User: The target is an SCP domain-containing protein from Rhodobacterales, possibly just one domain of it, and the binder is a 79-residue minibinder.

Target sequence: MAAVGQDVADRGQAALAWINAFRAKEGRAPLDVSRDLTRAAAAHATDMARKGYFSHSGSDGSSIADRARRAGYRFCFIAENIAKGQRGLEGVLTGWAGSPGHRKNMLAPEAESVALVEAPGRIWVMMLGRDGC

Starting binder: QPDLTPSPIGIMIRINPDGTYEFEGSFTIPDLDKSDKEFKKEVKKAEKEFKQAEKNAKKEAKKLGLPFRITRRGEIIKQ

Modelled complex:
Amino acid sequence: MAAVGQDVADRGQAALAWINAFRAKEGRAPLDVSRDLTRAAAAHATDMARKGYFSHSGSDGSSIADRARRAGYRFCFIAENIAKGQRGLEGVLTGWAGSPGHRKNMLAPEAESVALVEAPGRIWVMMLGRDGC
Amino acid sequence: QPDLTPSPIGIMIRINPDGTYEFEGSFTIPDLDKSDKEFKKEVKKAEKEFKQAEKNAKKEAKKLGLPFRITRRGEIIKQ
């Protein structure tokens, strides 16, 4: 039971090559997957899927900052993209990359870390961040 | 059929070198073949989400005792 994510799929490692290729085209340093950001992203994606809402604000009133901190990520930079309905990894990545605000988050020069998760209902959460500041 | 859209809002928060807690909210509403009324509905929905996220970020800045700054990018993609 604990060995398999019950309702959430960690997509970060699978997405990493695409994300870093995208960043390299714009002269940005590559990212690594963060376990802490993955936990934060997974918690939010799970909450949205289970409670049937779609927002950057958690059902408990939590902000992206609250969720990152709860996961142990002491950020000086944090960003979040969410999406609903995209069927696959490349679809969600290209959708965000074609959306100026989401694209800006993906290309943030401050970022060192990324997480991407998929929850039931085709709910996707990407977080980017920098910690240790 | 499910709506196959990203959230209209991307959120970024940074603690700047000058000590400010900065919230940046960016939104893009896809250019759609929708009536003006349907388009206005989507804009209102995006604005509501932006304001909630901003409110959350301002609360965090207050907890930390940091000056708060907002950057809004309200770009709307048109056909």

What does the site look like?

Expert: It centers on a target strand running from C76 to K84. The target's F54 to S57 loop and a helix bearing I64 and R69 lie to one side, with W96, G101, H102 and K104 to the other. Binder residues 5 to 15 follow that strand through backbone hydrogen bonds, while the binder's first helix reaches the target's S55, S57 and R69. All structures and outcomes here are computed predictions, not measurements. Each round is compared with the parent, the best design so far.

User: What does P6L/Q52L do?

Expert: It ranks better and becomes the parent. In the binder's opening loop, P6 only grazes the target around W96 and H102, whereas leucine rests against H102. On the binder's helix, L52 makes fuller contact with the target's S57 than glutamine does. Added nonpolar contact plausibly helps, though either edit could be responsible.

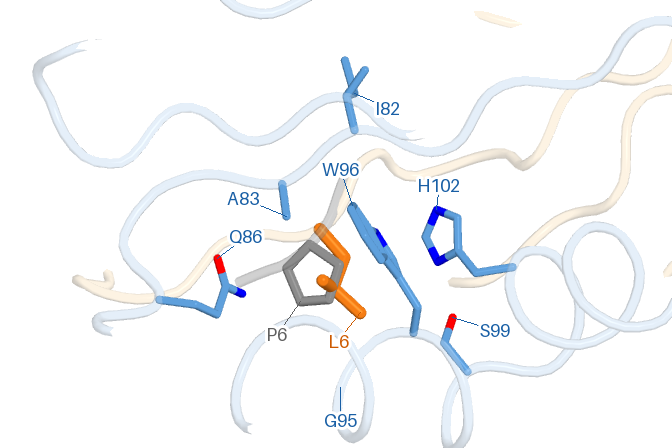
P6L is shown with the old side chain gray, the new one orange and target residues, including W96 and H102, blue. Each close-up shows one of several predicted models, with close polar atoms joined by dashes; only those that persist from model to model count as bonds in the text.

User: How about G10A/N56D?

Expert: This pair is predicted to bind better, and both edits carry forward. On the binder's first strand, alanine adds a methyl group that meets the target's G101 and H102, which glycine hardly reaches. D56 keeps asparagine's hydrogen bond to the target's S57 and its contact with S63. The target's H56 gains contact with binder I9 and loses it with binder E49. Filling a small gap at position 10 is a reasonable explanation, but that edit is not tested alone.

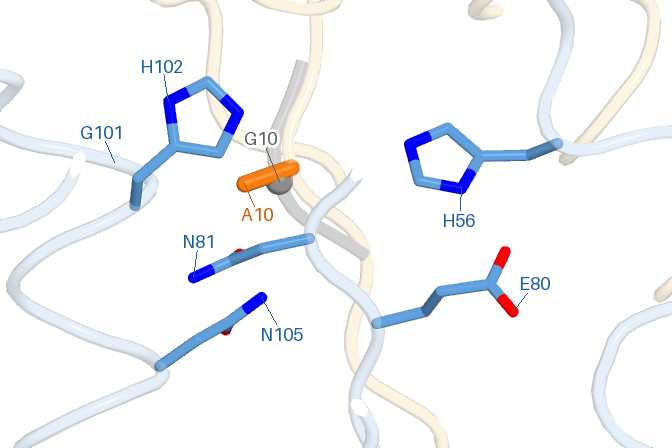
G10A is shown with target residues including G101, H102 and N105.

User: And D56L/R73L?

Expert: It ranks about the same, so the parent stays. L56 still touches the target's S63 but cannot hydrogen-bond to S57. L73, on the binder's third strand, stays against the target's K104 while removing a positive charge beside it. A lost bond and a relieved repulsion may cancel, or neither may matter much.

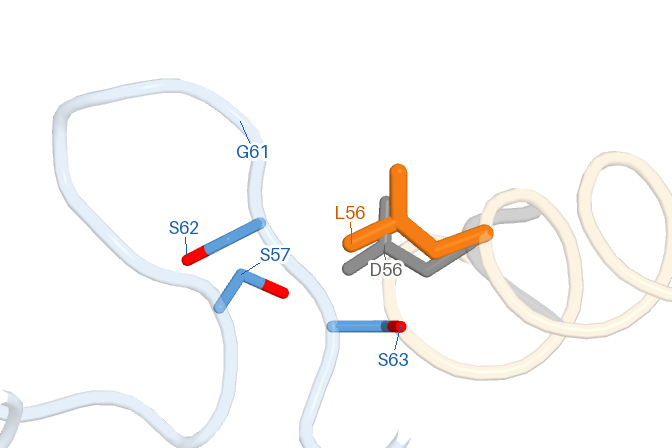
D56L is shown with the target's S57, G61, S62 and S63.

User: What happens with L6K/Y21Q?

Expert: It ranks far worse and is dropped. L6 lies against the target's W96 and H102, while lysine finds no lasting partner. Q21, on the binder's second strand, loses tyrosine's faint contact with the target's A65 and F75. The binder shifts, and its T5 loses a backbone bond to the target's K84. Lysine may loosen the loop, and losing the aromatic ring may disturb the binder's own fold.

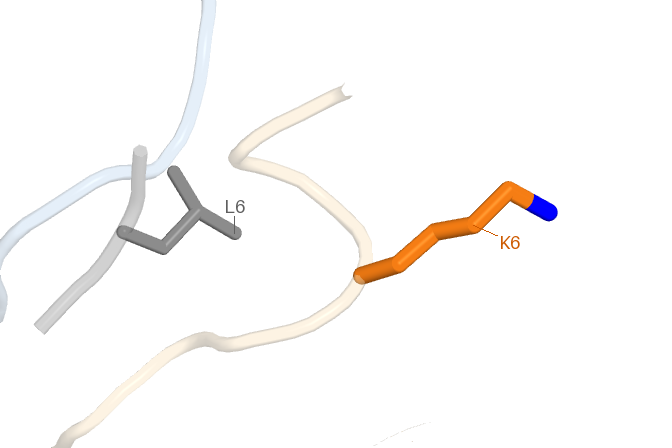
L6K is shown with the old binder laid onto the new pose and no target residue near enough to draw.

User: What about I11V/I13V?

Expert: The pair is predicted to be harmless, but it does not replace the parent. V11 still meets the target's H56 and I64, and V13 meets I64, F75 and now I78. The backbone bonds to the target's E80 and I78 persist. Valine, like isoleucine, is branched, nonpolar and well suited to a strand, which probably explains the tolerance.

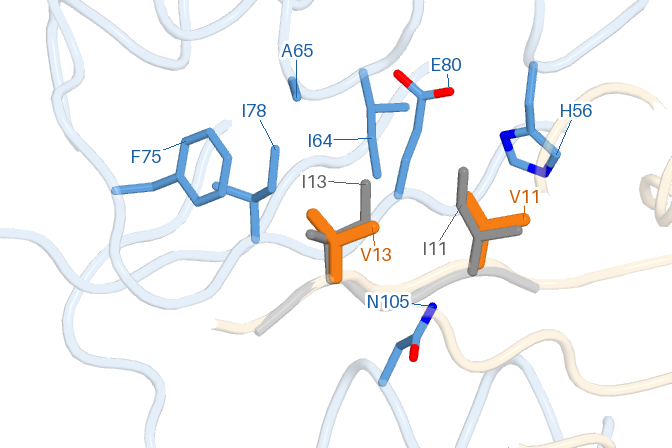
I11V/I13V is shown with target residues including H56, I64, F75 and I78.

User: How does L4T/A10K fare?

Expert: It is predicted to bind far worse and is not kept. T4 retains leucine's contact with the target's Q86 and adds G85. K10 still touches the target's G101 but trades H102 for N105 and brings a positive charge near K104. Binder T28 also leaves the target's G101 and H102. A long, charged side chain seems a poor match for the space alanine occupies, although L4T may contribute.

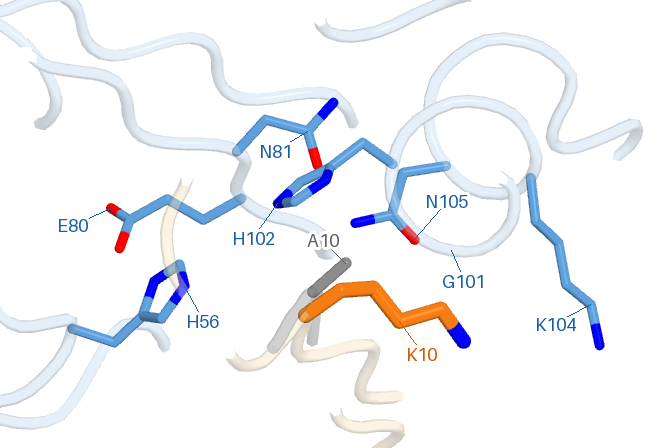
A10K is shown with target residues including G101, H102, K104 and N105.

User: What comes of P2I/L6G?

Expert: It ranks worse, leaving the parent in place. P2 only brushes the target's R87, and isoleucine makes no stable contact. Glycine at position 6 removes the side chain that lies against the target's W96 and H102. Nearby, binder T5 slips off the target's F54, and binder S7 loses its hydrogen bond to H56. Lost packing and a more flexible loop are likely causes.

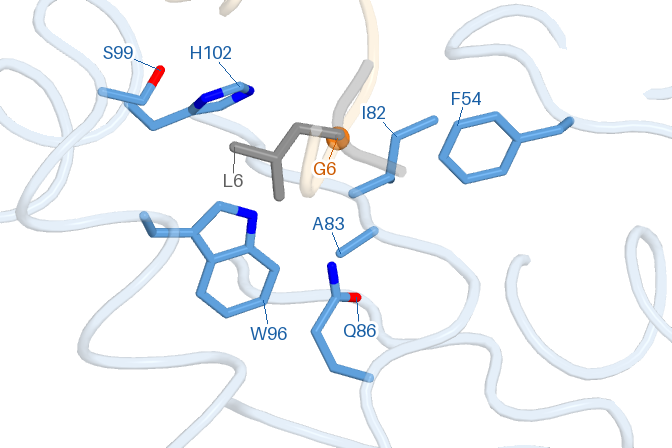
L6G is shown with target residues including F54, I82, W96 and H102.

User: And A10S/Y21W?

Expert: These edits are predicted to be very harmful and are discarded. The binder cannot be placed reliably, so there are no new contacts to explain the result. Serine adds a polar hydroxyl where alanine meets the target's G101 and H102, and tryptophan adds bulk at the fringe near the target's A65 and F75. Either could be at fault.

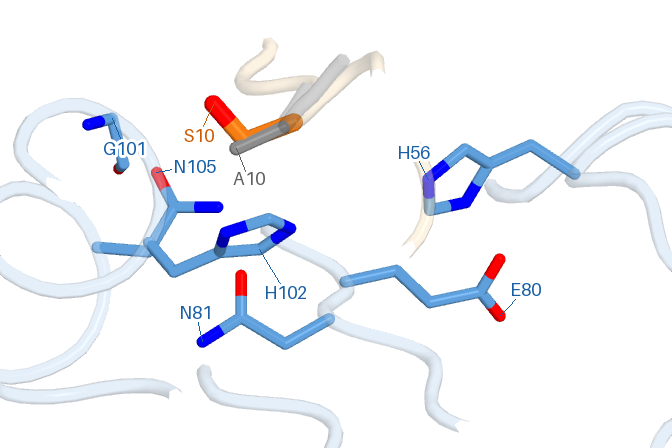
A10S is shown with target residues including N81, G101 and H102.

User: What does A10L/M12I give?

Expert: It ranks far worse, and the parent stands. Again no trustworthy arrangement emerges. In the parent, M12 spreads across the target's F77, A79, K104 and N105, while A10 sits against the target's helix at G101. Leucine may be too large there, or isoleucine may fit poorly at position 12, but both are guesses.

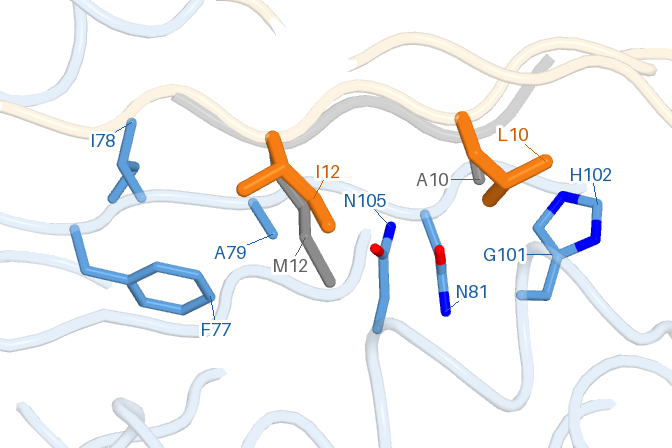
A10L/M12I is shown with target residues including F77, A79, G101 and H102.

User: How about I9S/F68I?

Expert: Predicted binding is far worse, so neither edit stays. S9 preserves the backbone bond to the target's H56 but loses isoleucine's packing against it, and binder M12 loses the target's K104 and N105. Binder position 68 has no consistent target contact before or after, so any effect there probably comes through the binder's fold.

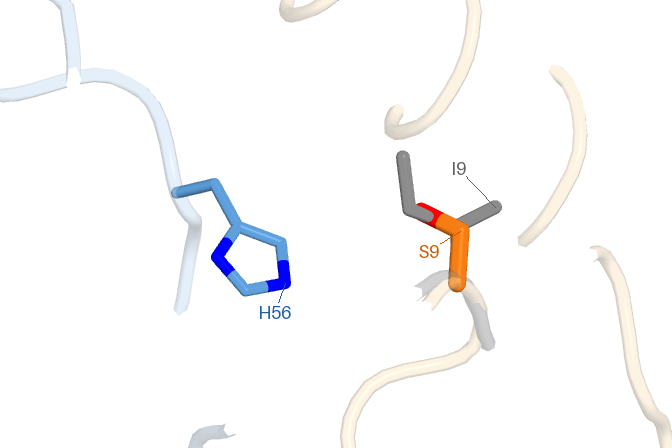
I9S is shown with the target's H56.

User: What about I11V/M12L?

Expert: The ranking is essentially unchanged, and the parent is retained. V11 again reproduces isoleucine's contacts. L12 holds the target's F77 and A79 but gives up K104 and N105, suggesting that the nonpolar patch is the more important part of what methionine covers.

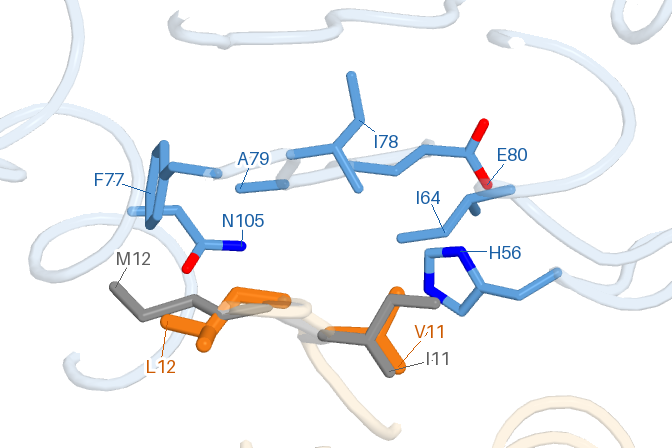
I11V/M12L is shown with target residues including H56, I64, F77 and A79.

User: What is the effect of E24R/E49V?

Expert: The design ranks far worse and is set aside. E24, on the binder's second strand, forms a salt bridge with the target's K104, and arginine puts a like charge there instead. On the binder's helix, V49 loses glutamate's hydrogen bond to the target's S55 and only skims H56. Polar contacts thus disappear on both flanks, and both losses may count.

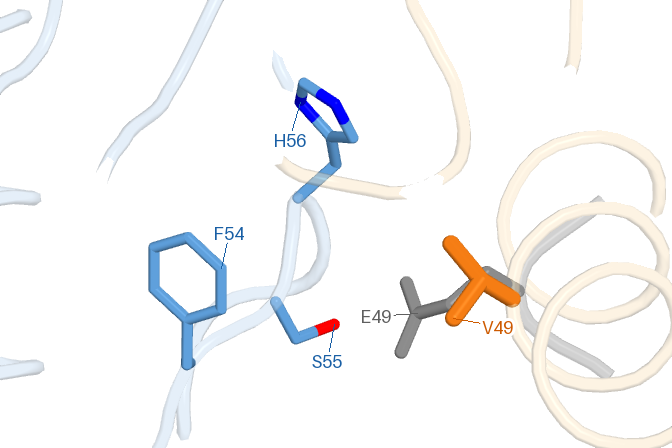
E49V is shown with the target's F54, S55 and H56.

User: And E49H/A53T?

Expert: That pair is predicted to be harmful and is not adopted. H49 remains against the target's S55 but lacks the hydrogen bond. A53 lightly touches the target's S57, whereas the larger threonine leans on H56. Binder L6 also loses the target's W96. The missing bond, or extra bulk beneath the binder's helix, could be unsettling the fit.

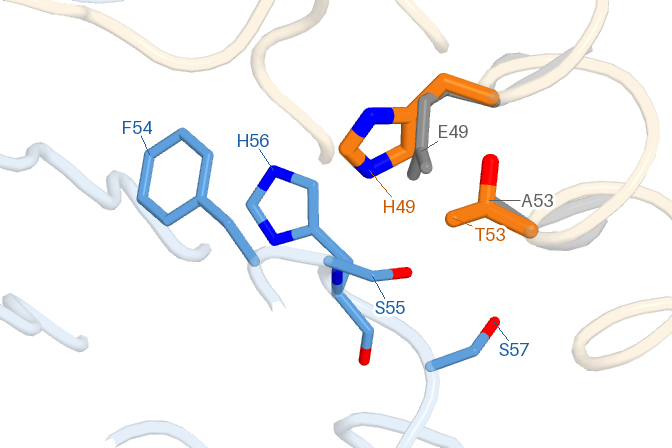
E49H/A53T is shown with the target's F54, S55, H56 and S57.

User: How does T5N/S7I do?

Expert: It is predicted to bind worse, so the parent continues. N5 loses threonine's contact with the target's F54 and its backbone bond to K84. I7 still lies against the target's F54 and I82, but serine's hydrogen bond to H56 and the backbone bond to I82 are gone. This loop appears to depend on hydrogen bonding that nonpolar bulk does not replace.

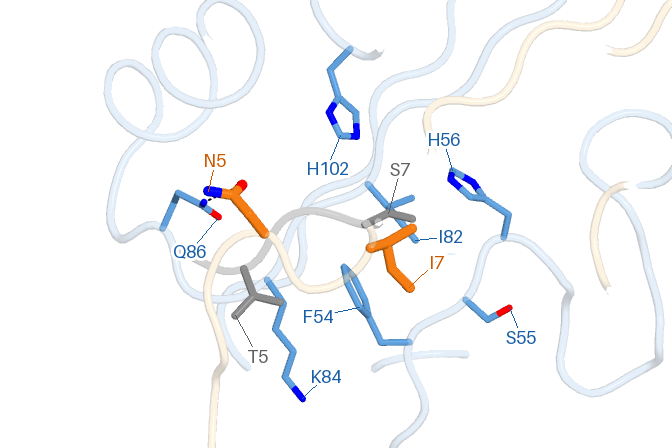
T5N/S7I is shown with target residues including F54, H56, I82 and K84.

User: What happens with Y21R/E24G?

Expert: It ranks far worse and is rejected. R21 replaces tyrosine's marginal contacts with a positive charge near the target's R69, and G24 gives up the salt bridge to the target's K104. Glycine may also weaken the binder's strand. Every round altering position 21 or 24 so far fares badly, though always with a second edit present.

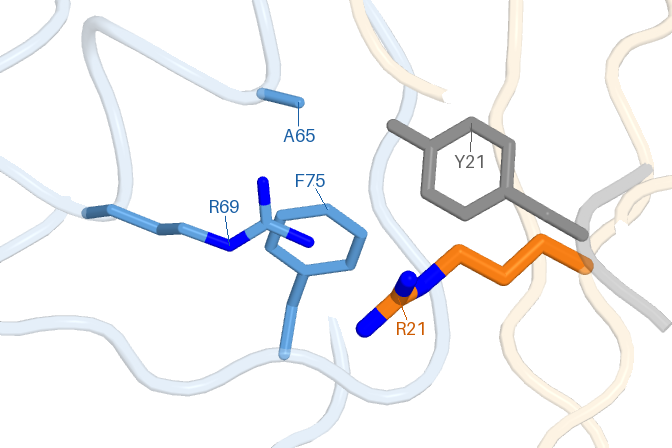
Y21R is shown with the target's A65, R69 and F75.

User: What about L6E/I13G?

Expert: This design ranks worse and is not carried forward. E6 still touches the target's W96 and H102, but sets a charge against those rings. G13 keeps the backbone bond to the target's I78 while losing the side chain that meets I64 and F75. Since valine is tolerated at 13, stripping that nonpolar contact is a plausible cost, inseparable here from L6E.

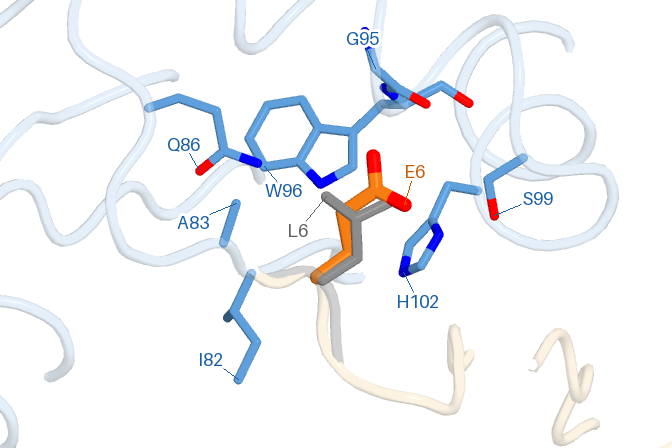
L6E is shown with target residues including I82, W96 and H102.

User: Which design is best overall?

Expert: The one from the second round, carrying P6L/G10A/Q52L/N56D. It ranks far better than the start, and its interface is predicted with confidence.

Final binder: QPDLTLSPIAIMIRINPDGTYEFEGSFTIPDLDKSDKEFKKEVKKAEKEFKLAEKDAKKEAKKLGLPFRITRRGEIIKQ

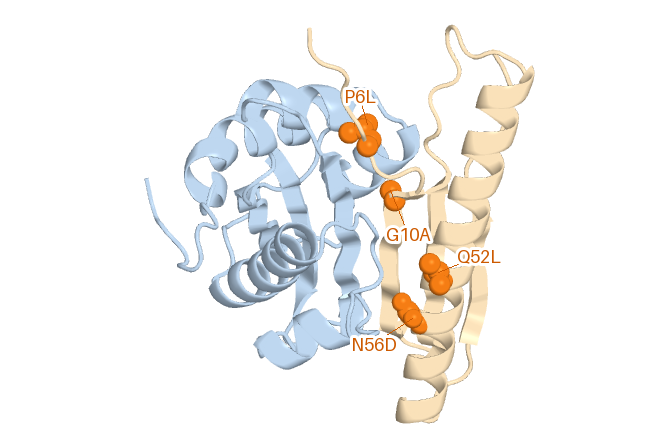
The whole final complex is shown with the target pale blue, the binder pale orange and the side chains that differ from the start as orange spheres.

User: What does this target want from a binder?

Expert: The predictions favor an extended segment whose backbone, at binder positions 5, 7, 11, 13 and 15, pairs with the target's K84, I82, E80, I78 and C76. Because the edits come in pairs, side-chain preferences are inferences. In the binder's loop, they point to threonine at 5, serine at 7, and leucine at 6 against the target's W96 and H102. Along the strand, they point to isoleucine at 9 for the target's H56, alanine at 10 beside G101, and nonpolar residues at 11 to 13, with valine tolerated at 11 and 13 and leucine at 12. On the flanks, they favor binder glutamates at 24 and 49, facing the target's K104 and S55.

Designs rank worse when they include charge or glycine at binder position 6, anything tried that is larger than alanine at 10, serine at 9, glycine at 13, or new positive charges near the target's K104 and R69. The predictions also favor keeping the binder's Y21 and F68, which make little or no target contact but may support the fold that holds the interface in place.